# Interface swaps in a minibinder against Agrobacterium RdoA

The starting design is a 93-residue helical minibinder modelled against the Ser/Thr protein kinase RdoA (MazF antagonist) from an unclassified Agrobacterium. The target sequence may represent a single domain.

Target: MLTRMEKHVLRVLREHEAEEEKGYEDAFVVSLAQRGYVATSPYTKHESGFVSRVISITDAGRAALERSVGSPVHKPAVDSGESGDE

Starting design: SEVIRRIKKVIEELRERAEGLQEILDGPRDREERFERNPSFFFKARIFRNVLRFLRDLLEPHLDDPEVRRLYEEAEREFGEVMRRLEEEFESQ

Predicted starting complex, target first:
């Protein structure tokens, strides 16, 4: 099950990979990476001395995001709008 | 010197990131539309803040050097404005 913030992270990474500084990792990114939904590159030391990594969505992350798009909050009430209101 | 070379390199990296952020901030004022068009905005803002912090930490021990001080003043003028806009954007949410 994906939380609201985990869905947001995956939605962002679906469109663009991102950069993350060593020592300042986002807790949701770490959690998603542990679950195999986010891939992380090795840390790279830039010429400036800044140390960062690239983070990106995996195929598993894409699939998990697609399953969560059907959640009640997002899902249109086409098949349940009137039946639920009675 | 090595330190000054590194400082200039960080400033160059910040400038590139600032341009991307300013383009987003100069675009649609509707926050929902802005996030829909620029889903990476959150991460871009975070990394910019982190690189700016890194720059300040790199500069601070060397502020007795006139060239370092000049670079610090330039960076605070240029990137301080970007940080102000970012803080306003996130506080307005």
């Amino acid at each position: 099950m994906l939380t609201r913030m985990e869905k947001h992270v995956l939605r962002v990474l679906r469109e663009h990979e991102a950069e993350e500084e060593k020592g300042y990792e986002d807790a949701f990114v770490v959690s998603l990476a542990q679950r195999g939904y986010v891939a992380t590159s090795p840390y790279t030391k830039h010429e400036s001395g800044f140390v960062s990594r690239v983070i990106s969505i995996t195929d598993a992350g894409r699939a998990a995001l697609e399953r969560s798009v059907g959640s009640p909050v997002h899902k249109p009430a086409v098949d349940s709008g009137e039946s639920g209101d009675e | 010197s090595e330190v000054i070379r590194r400082i200039k390199k960080v400033i160059e990296e910040l400038r590139e990131r600032a341009e991307g952020l300013q383009e987003i901030l100069d675009g649609p004022r509707d926050r929902e539309e802005r996030f829909e068009r620029n889903p990476s905005f959150f991460f871009k803002a975070r990394i910019f803040r982190n690189v700016l912090r890194f720059l300040r930490d790199l500069l601070e021990p060397h502020l007795d050097d006139p060239e370092v001080r000049r670079l610090y003043e330039e960076a605070e003028r240029e990137f301080g404005e970007v940080m102000r806009r970012l803080e306003e954007e996130f506080e307005s949410q």

Binder helix 3 lies across the target, setting Phe43 into a hydrophobic patch and Ile47, Val51 and Phe54 around target Phe50. Helix 1 adds polar contacts with target Glu19, Glu47 and Ser48. All structures and binding effects here come from computation, not measurement. Each mutant is compared with the parent sequence, the best design up to that point.

## 1. R17E, F43V, I47H

Binder Arg17 forms a salt bridge with target Glu19, and Ile47 rests against Glu19, Glu20 and Phe50. Phe43 fills the target patch of Val9, Val12, Ala18, Val29 and Ile55. The mutant ranks far worse and cannot be placed reliably. Charge repulsion and lost hydrophobic contact may both contribute.

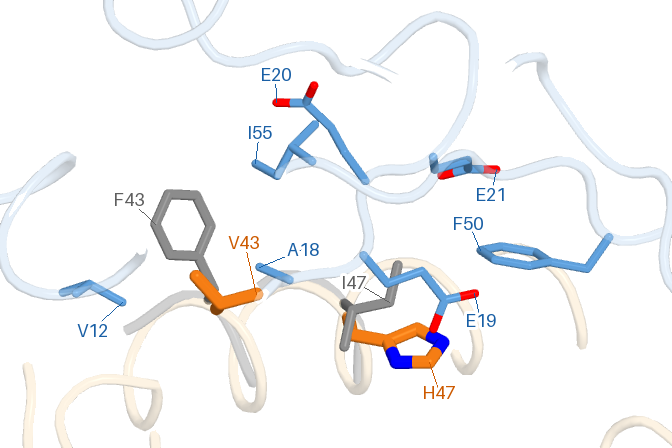
F43V and I47H are overlaid on the earlier pose near target Val12, Ala18 and Phe50, with old side chains gray, new ones orange and target residues blue. Each close-up shows one of several predicted models, with close polar atoms joined by dashes; the text counts only contacts that most of the models share.

## 2. I47R, R53A

Ile47 covers the target's Glu19 and Phe50, while binder Arg53 pairs with Glu21 and touches Tyr24. These swaps are computed to be strongly unfavorable. No dependable pose emerges, perhaps because a nonpolar contact and a salt bridge are removed together.

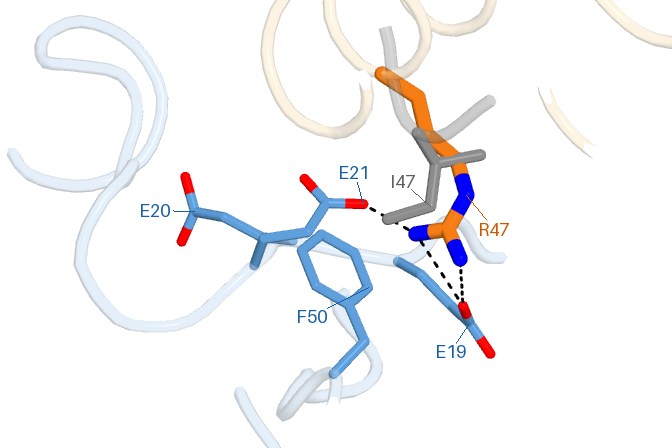
I47R is shown beside target Glu19, Glu21 and Phe50.

## 3. R6T, F54I

Arg6 hydrogen-bonds to the backbone of target Ser48, and Phe54 lies over Ser48, Gly49 and Phe50. The mutant is predicted to bind much worse, and its placement is uncertain. Threonine may lack the reach of arginine, and branched isoleucine may fit poorly where a flat ring lay.

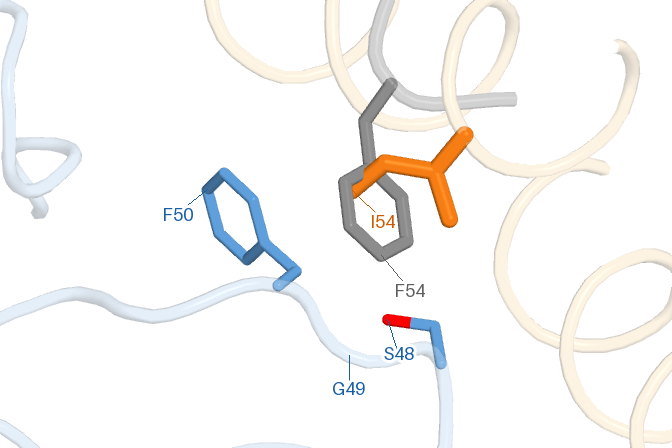
F54I is shown with target Ser48, Gly49 and Phe50.

## 4. V10I, E13R, F42I

Val10 grazes target Ser48, Glu13 hydrogen-bonds to it, and Phe42 brushes target His8 and Asp26. A far weaker binder is expected, with no settled pose. Losing the glutamate as a hydrogen-bond acceptor is a plausible cause, although the swaps cannot be separated.

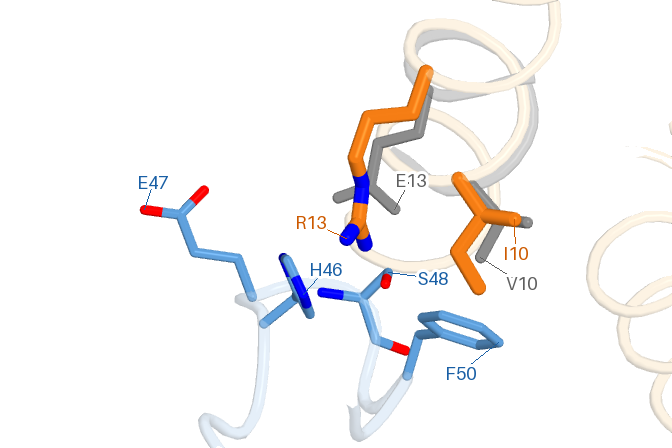
E13R and V10I are overlaid on the earlier pose near target Glu47 and Ser48.

## 5. R6H, R46K

Both arginines hydrogen-bond to the target backbone, Arg6 at Ser48 and Arg46 at Tyr24. This mutant ranks worse. Both bonds survive, Lys46 adds a salt bridge to target Asp26, and binder Ile47 and Asn50 gain contacts with Glu21. Only the contact of Ser40 with target His16 disappears, so the contacts do not readily explain the decline.

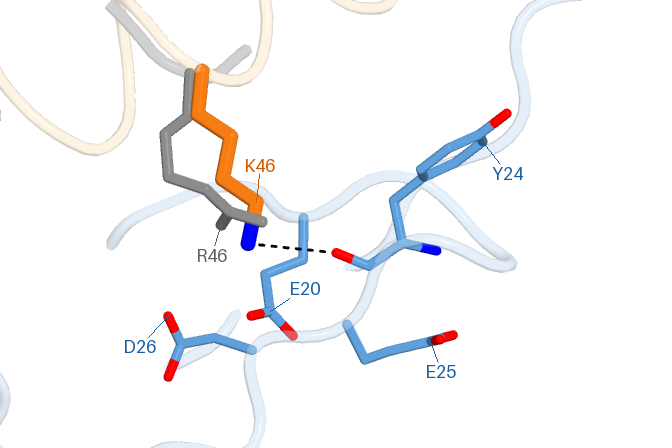
R46K is shown near target Tyr24 and Asp26.

## 6. E13H, F43M, R46H

Glu13 bonds to target Ser48, Phe43 occupies the hydrophobic patch, and Arg46 reaches the Tyr24 backbone. Predicted binding is far worse, and the model finds no reliable arrangement. The histidines may miss those hydrogen bonds, while methionine probably covers the patch less fully.

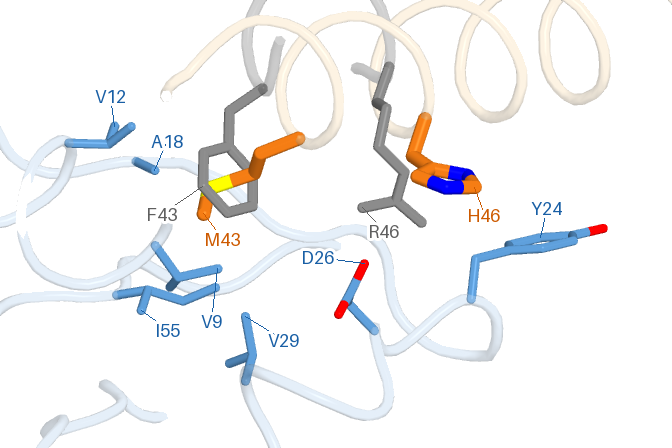
F43M and R46H appear with target Val12, Tyr24, Asp26 and Ile55.

## 7. I47R, F54Y

Ile47 and Phe54 both touch target Phe50, the former also meeting Glu19 and Glu20, the latter Ser48 and Gly49. The pair of swaps ranks far worse, leaving the pose unresolved. Despite the nearby glutamates, position 47 may need a compact nonpolar group, though the added tyrosine hydroxyl could also matter.

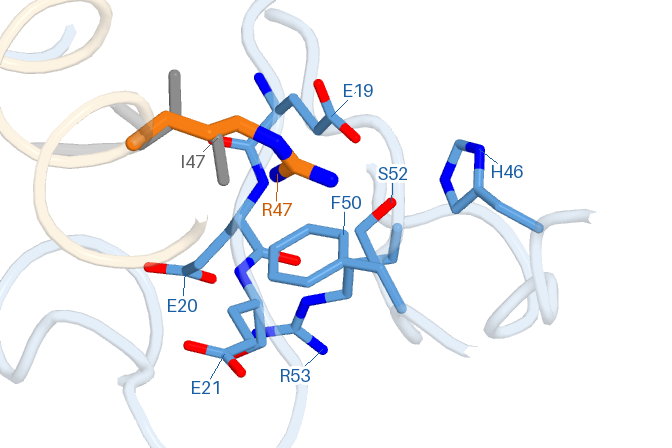
I47R is overlaid on the earlier pose near target Glu19, Glu21 and Phe50.

## 8. V10A, I47V, V51M

Val10 lightly contacts target Ser48, Ile47 meets Glu19, Glu20 and Phe50, and Val51 also leans on Phe50. The mutant is predicted to bind better and becomes the parent sequence.

Val47 keeps its contacts with Glu19 and Phe50, Met51 stays against Phe50, and Ala10 still grazes Ser48. Elsewhere, binder Glu13 gains hydrogen bonds to the backbone of target Glu47 and Ser48, and Arg46 gains a salt bridge with Asp26. Smaller side chains at 10 and 47 may let the helices settle more snugly, with flexible methionine adapting to the target's ring. No single swap can take the credit.

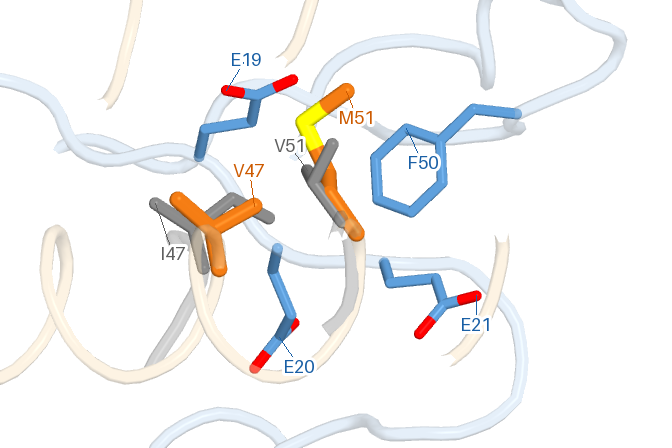
I47V and V51M are shown beside target Glu19 and Phe50.

## 9. E13K, F43L, N50E

Glu13 now grips the target's Glu47–Ser48 loop, Phe43 fills the patch, and Asn50 hydrogen-bonds to target Glu21 and touches Tyr24. The combination is computed to be highly unfavorable. The binder adopts a different pose: Lys13 reaches target Asp85 and Glu86, Glu50 meets His8 and Arg11, and Leu43 retains only Val12 and Ala18. The altered charges and smaller anchor probably undermine the original fit.

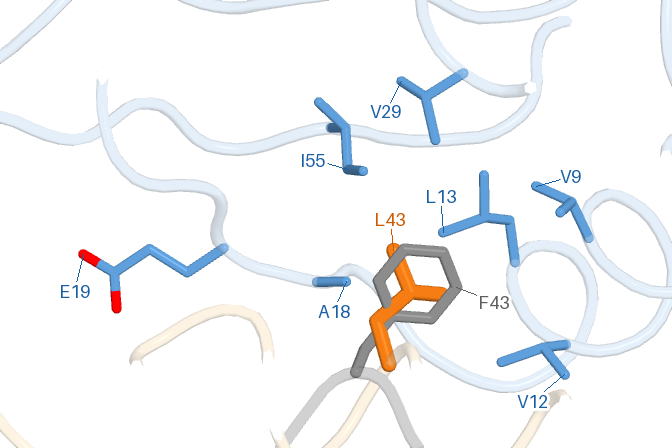
F43L is shown among target Val9, Val12, Ala18 and Ile55.

## 10. F43W, V47R, F54Y

Phe43 sits in the patch, Val47 touches target Glu19 and Phe50, and Phe54 covers Ser48 through Phe50. This mutant is expected to be a much weaker binder.

Arg47 forms salt bridges with target Glu19 and Glu21, and Tyr54 bonds to the Gly49 backbone. However, Trp43 loses Val12, and binder Arg6 and Glu13 lose their bonds to the target loop's backbone. The bulkier residues may displace helix 1, at a cost that the new salt bridges do not repay.

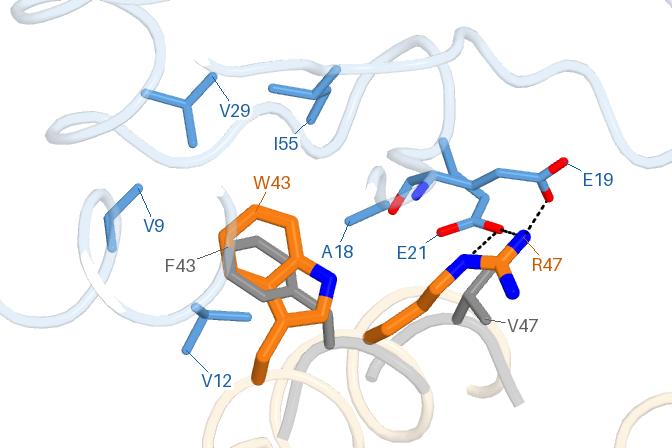
F43W and V47R appear with target Val12, Ala18, Glu19 and Glu21.

## 11. F41L, Y72K

Neither Phe41 in binder helix 3 nor Tyr72 in helix 4 makes persistent contact with the target. The mutant ranks better, and both swaps are carried forward into the parent sequence. The new residues also stay off the interface, and binder Asn50 loses its contact with target Tyr24. Contacts do not explain the gain, which might arise within the binder's own fold.

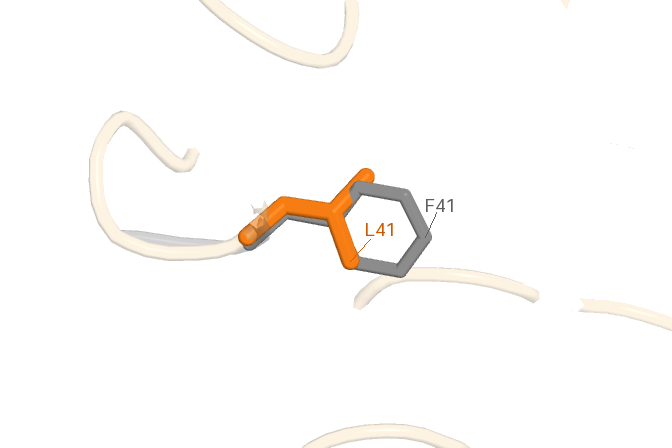
F41L is shown with no target residue close enough to draw.

## 12. F42Y, R46K, F54H

Phe42 has no lasting target contact, Arg46 pairs with target Asp26, and Phe54 covers Ser48 through Phe50. Predicted binding is essentially unchanged, so the parent sequence stays.

His54 preserves the ring's contacts and adds hydrogen bonds to the backbone of Ser48 and Phe50. Lys46 trades the salt bridge for a bond to the Tyr24 backbone, and Tyr42 skims Asp26. Gains and losses may cancel, and a compact, flat ring appears acceptable at 54.

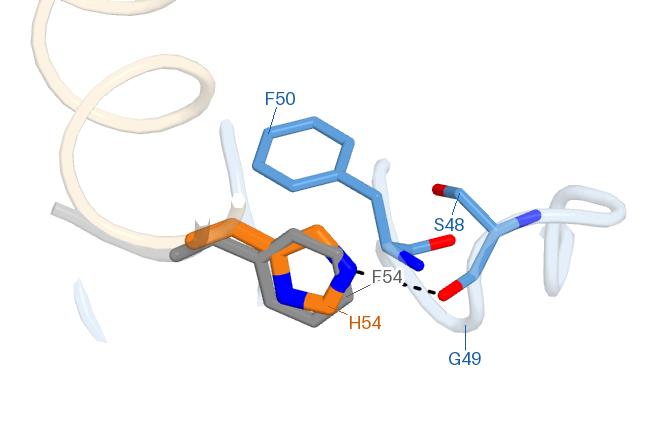
F54H is shown against target Ser48, Gly49 and Phe50.

## 13. P39W, R46N, R53Y

Pro39, in the loop before helix 3, touches target Val12 and Glu15. Arg46 pairs with Asp26, and Arg53 now only brushes Tyr24. The mutant ranks far worse. The pose shifts, with Trp39 against target Met5, His8 and Val12, while Asn46 and Tyr53 hold no stable contact. The large indole may push the binder aside just as it loses a salt bridge.

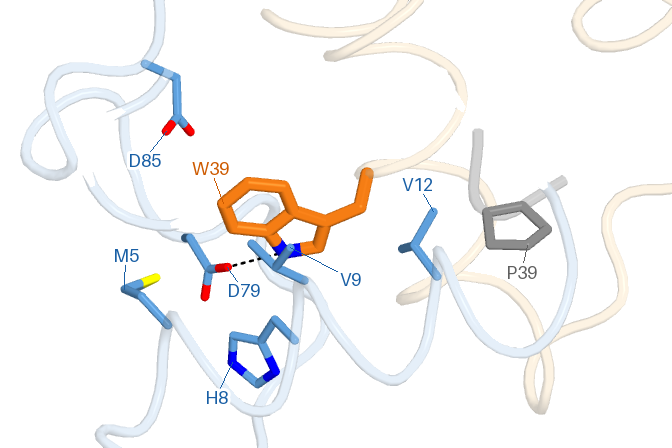
P39W is shown near target Met5, His8 and Val12, with the old binder overlaid on the new pose.

## 14. A10I, F43L, F54M

Ala10 grazes target Ser48, Phe43 fills the patch, and Phe54 spans Ser48 through Phe50. These swaps are computed to be very unfavorable. In a shifted pose, Ile10 presses on Ser48, but Leu43 reaches only target Leu13 and Ala18, and Met54 only Phe50. New contacts with target Arg4 and His8 apparently cannot make up for the surface the rings covered.

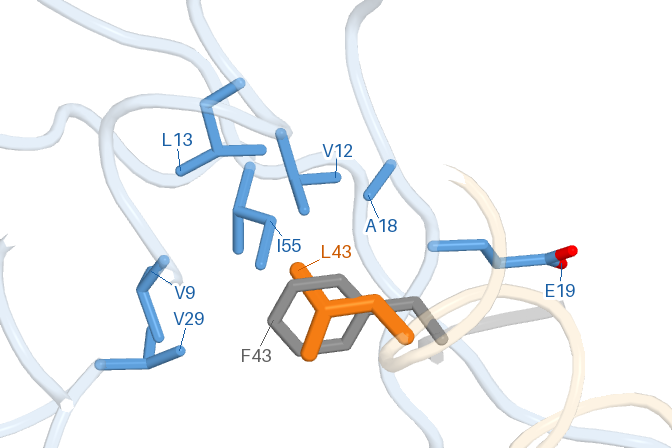
F43L appears with target Val12, Leu13, Ala18 and Val29.

## 15. E13R, F43M, F54L

Glu13 bonds to the target's Glu47–Ser48 loop, while Phe43 and Phe54 cover the hydrophobic patch and the Gly49 region, respectively. The mutant is predicted to bind far worse and has no trustworthy pose. Reversing a charge while removing both rings probably disturbs too much of the interface.

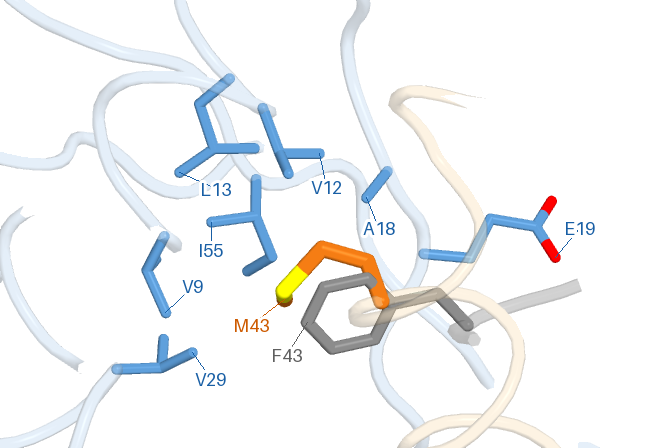
F43M is shown among target Val9, Val12, Ala18 and Ile55.

## 16. F43I, M51I, F54T

Phe43 occupies the patch, and Met51 and Phe54 both lie against target Phe50. A much weaker binder is expected, and its position is uncertain. All the replacements are shorter and β-branched, which could reduce both their reach and the stability of helix 3.

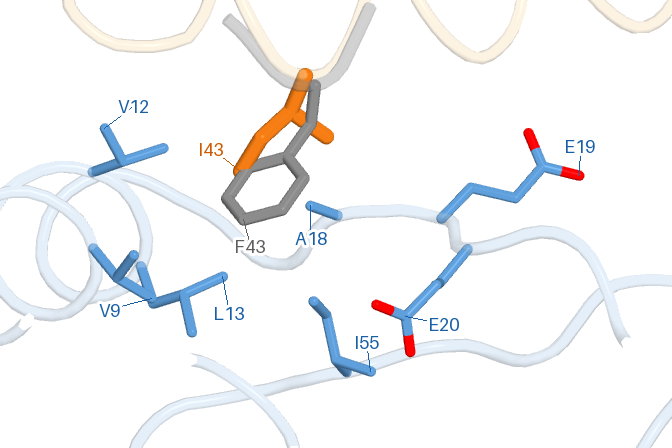
F43I is shown near target Val9, Val12, Ala18 and Ile55.

## 17. A10M, S40A, R53H

Ala10, Ser40 and Arg53 make only glancing contact with target Ser48, Val12 and Tyr24, respectively. The mutant ranks far worse. Met10 now lies against Ser48 and Phe50, Ala40 still skims Val12, and His53 loses touch with the target. These modest changes do not account for so large a drop, although crowding at 10 or the loss of positive charge at 53 might contribute.

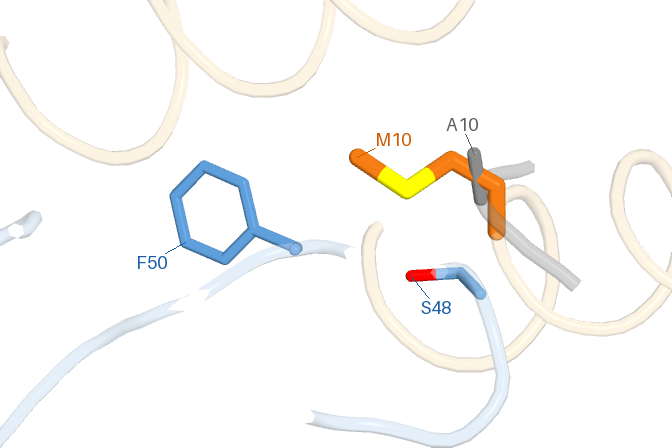
A10M is shown beside target Ser48 and Phe50.

## The final design and what the target favors

The best design is mutant 11, which carries V10A, F41L, I47V, V51M and Y72K. It ranks far better than the start, and its interface is predicted with confidence.

Final design: SEVIRRIKKAIEELRERAEGLQEILDGPRDREERFERNPSLFFKARVFRNMLRFLRDLLEPHLDDPEVRRLKEEAEREFGEVMRRLEEEFESQ

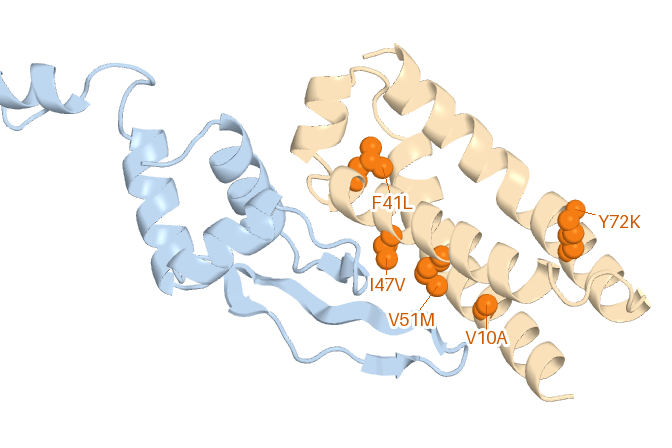
The final complex shows the target in pale blue and the binder in pale orange, with side chains that differ from the start as orange spheres.

Because every mutant combines swaps, preferences at single positions are inferences. The predictions favor a hydrophobic stripe along binder helix 3. Phe43 fills the target patch of Val9, Val12, Ala18, Val29 and Ile55, and every mutant replacing it ranks far worse. Around target Phe50, the favored set is a compact nonpolar residue at 47, methionine at 51 and a flat ring at 54, either phenylalanine or possibly histidine.

Polar contacts frame this stripe. Binder Arg6, Lys9 and Glu13 hold the target's Glu47–Ser48 loop, with a small residue at 10, while Arg17 and Arg46 pair with target Glu19 and Asp26. The predictions disfavor designs with arginine at 47, positive charge at 13, added bulk at 10 or 39, or tyrosine or a nonaromatic residue at 54. They favor preserving this fit over adding contacts with larger side chains.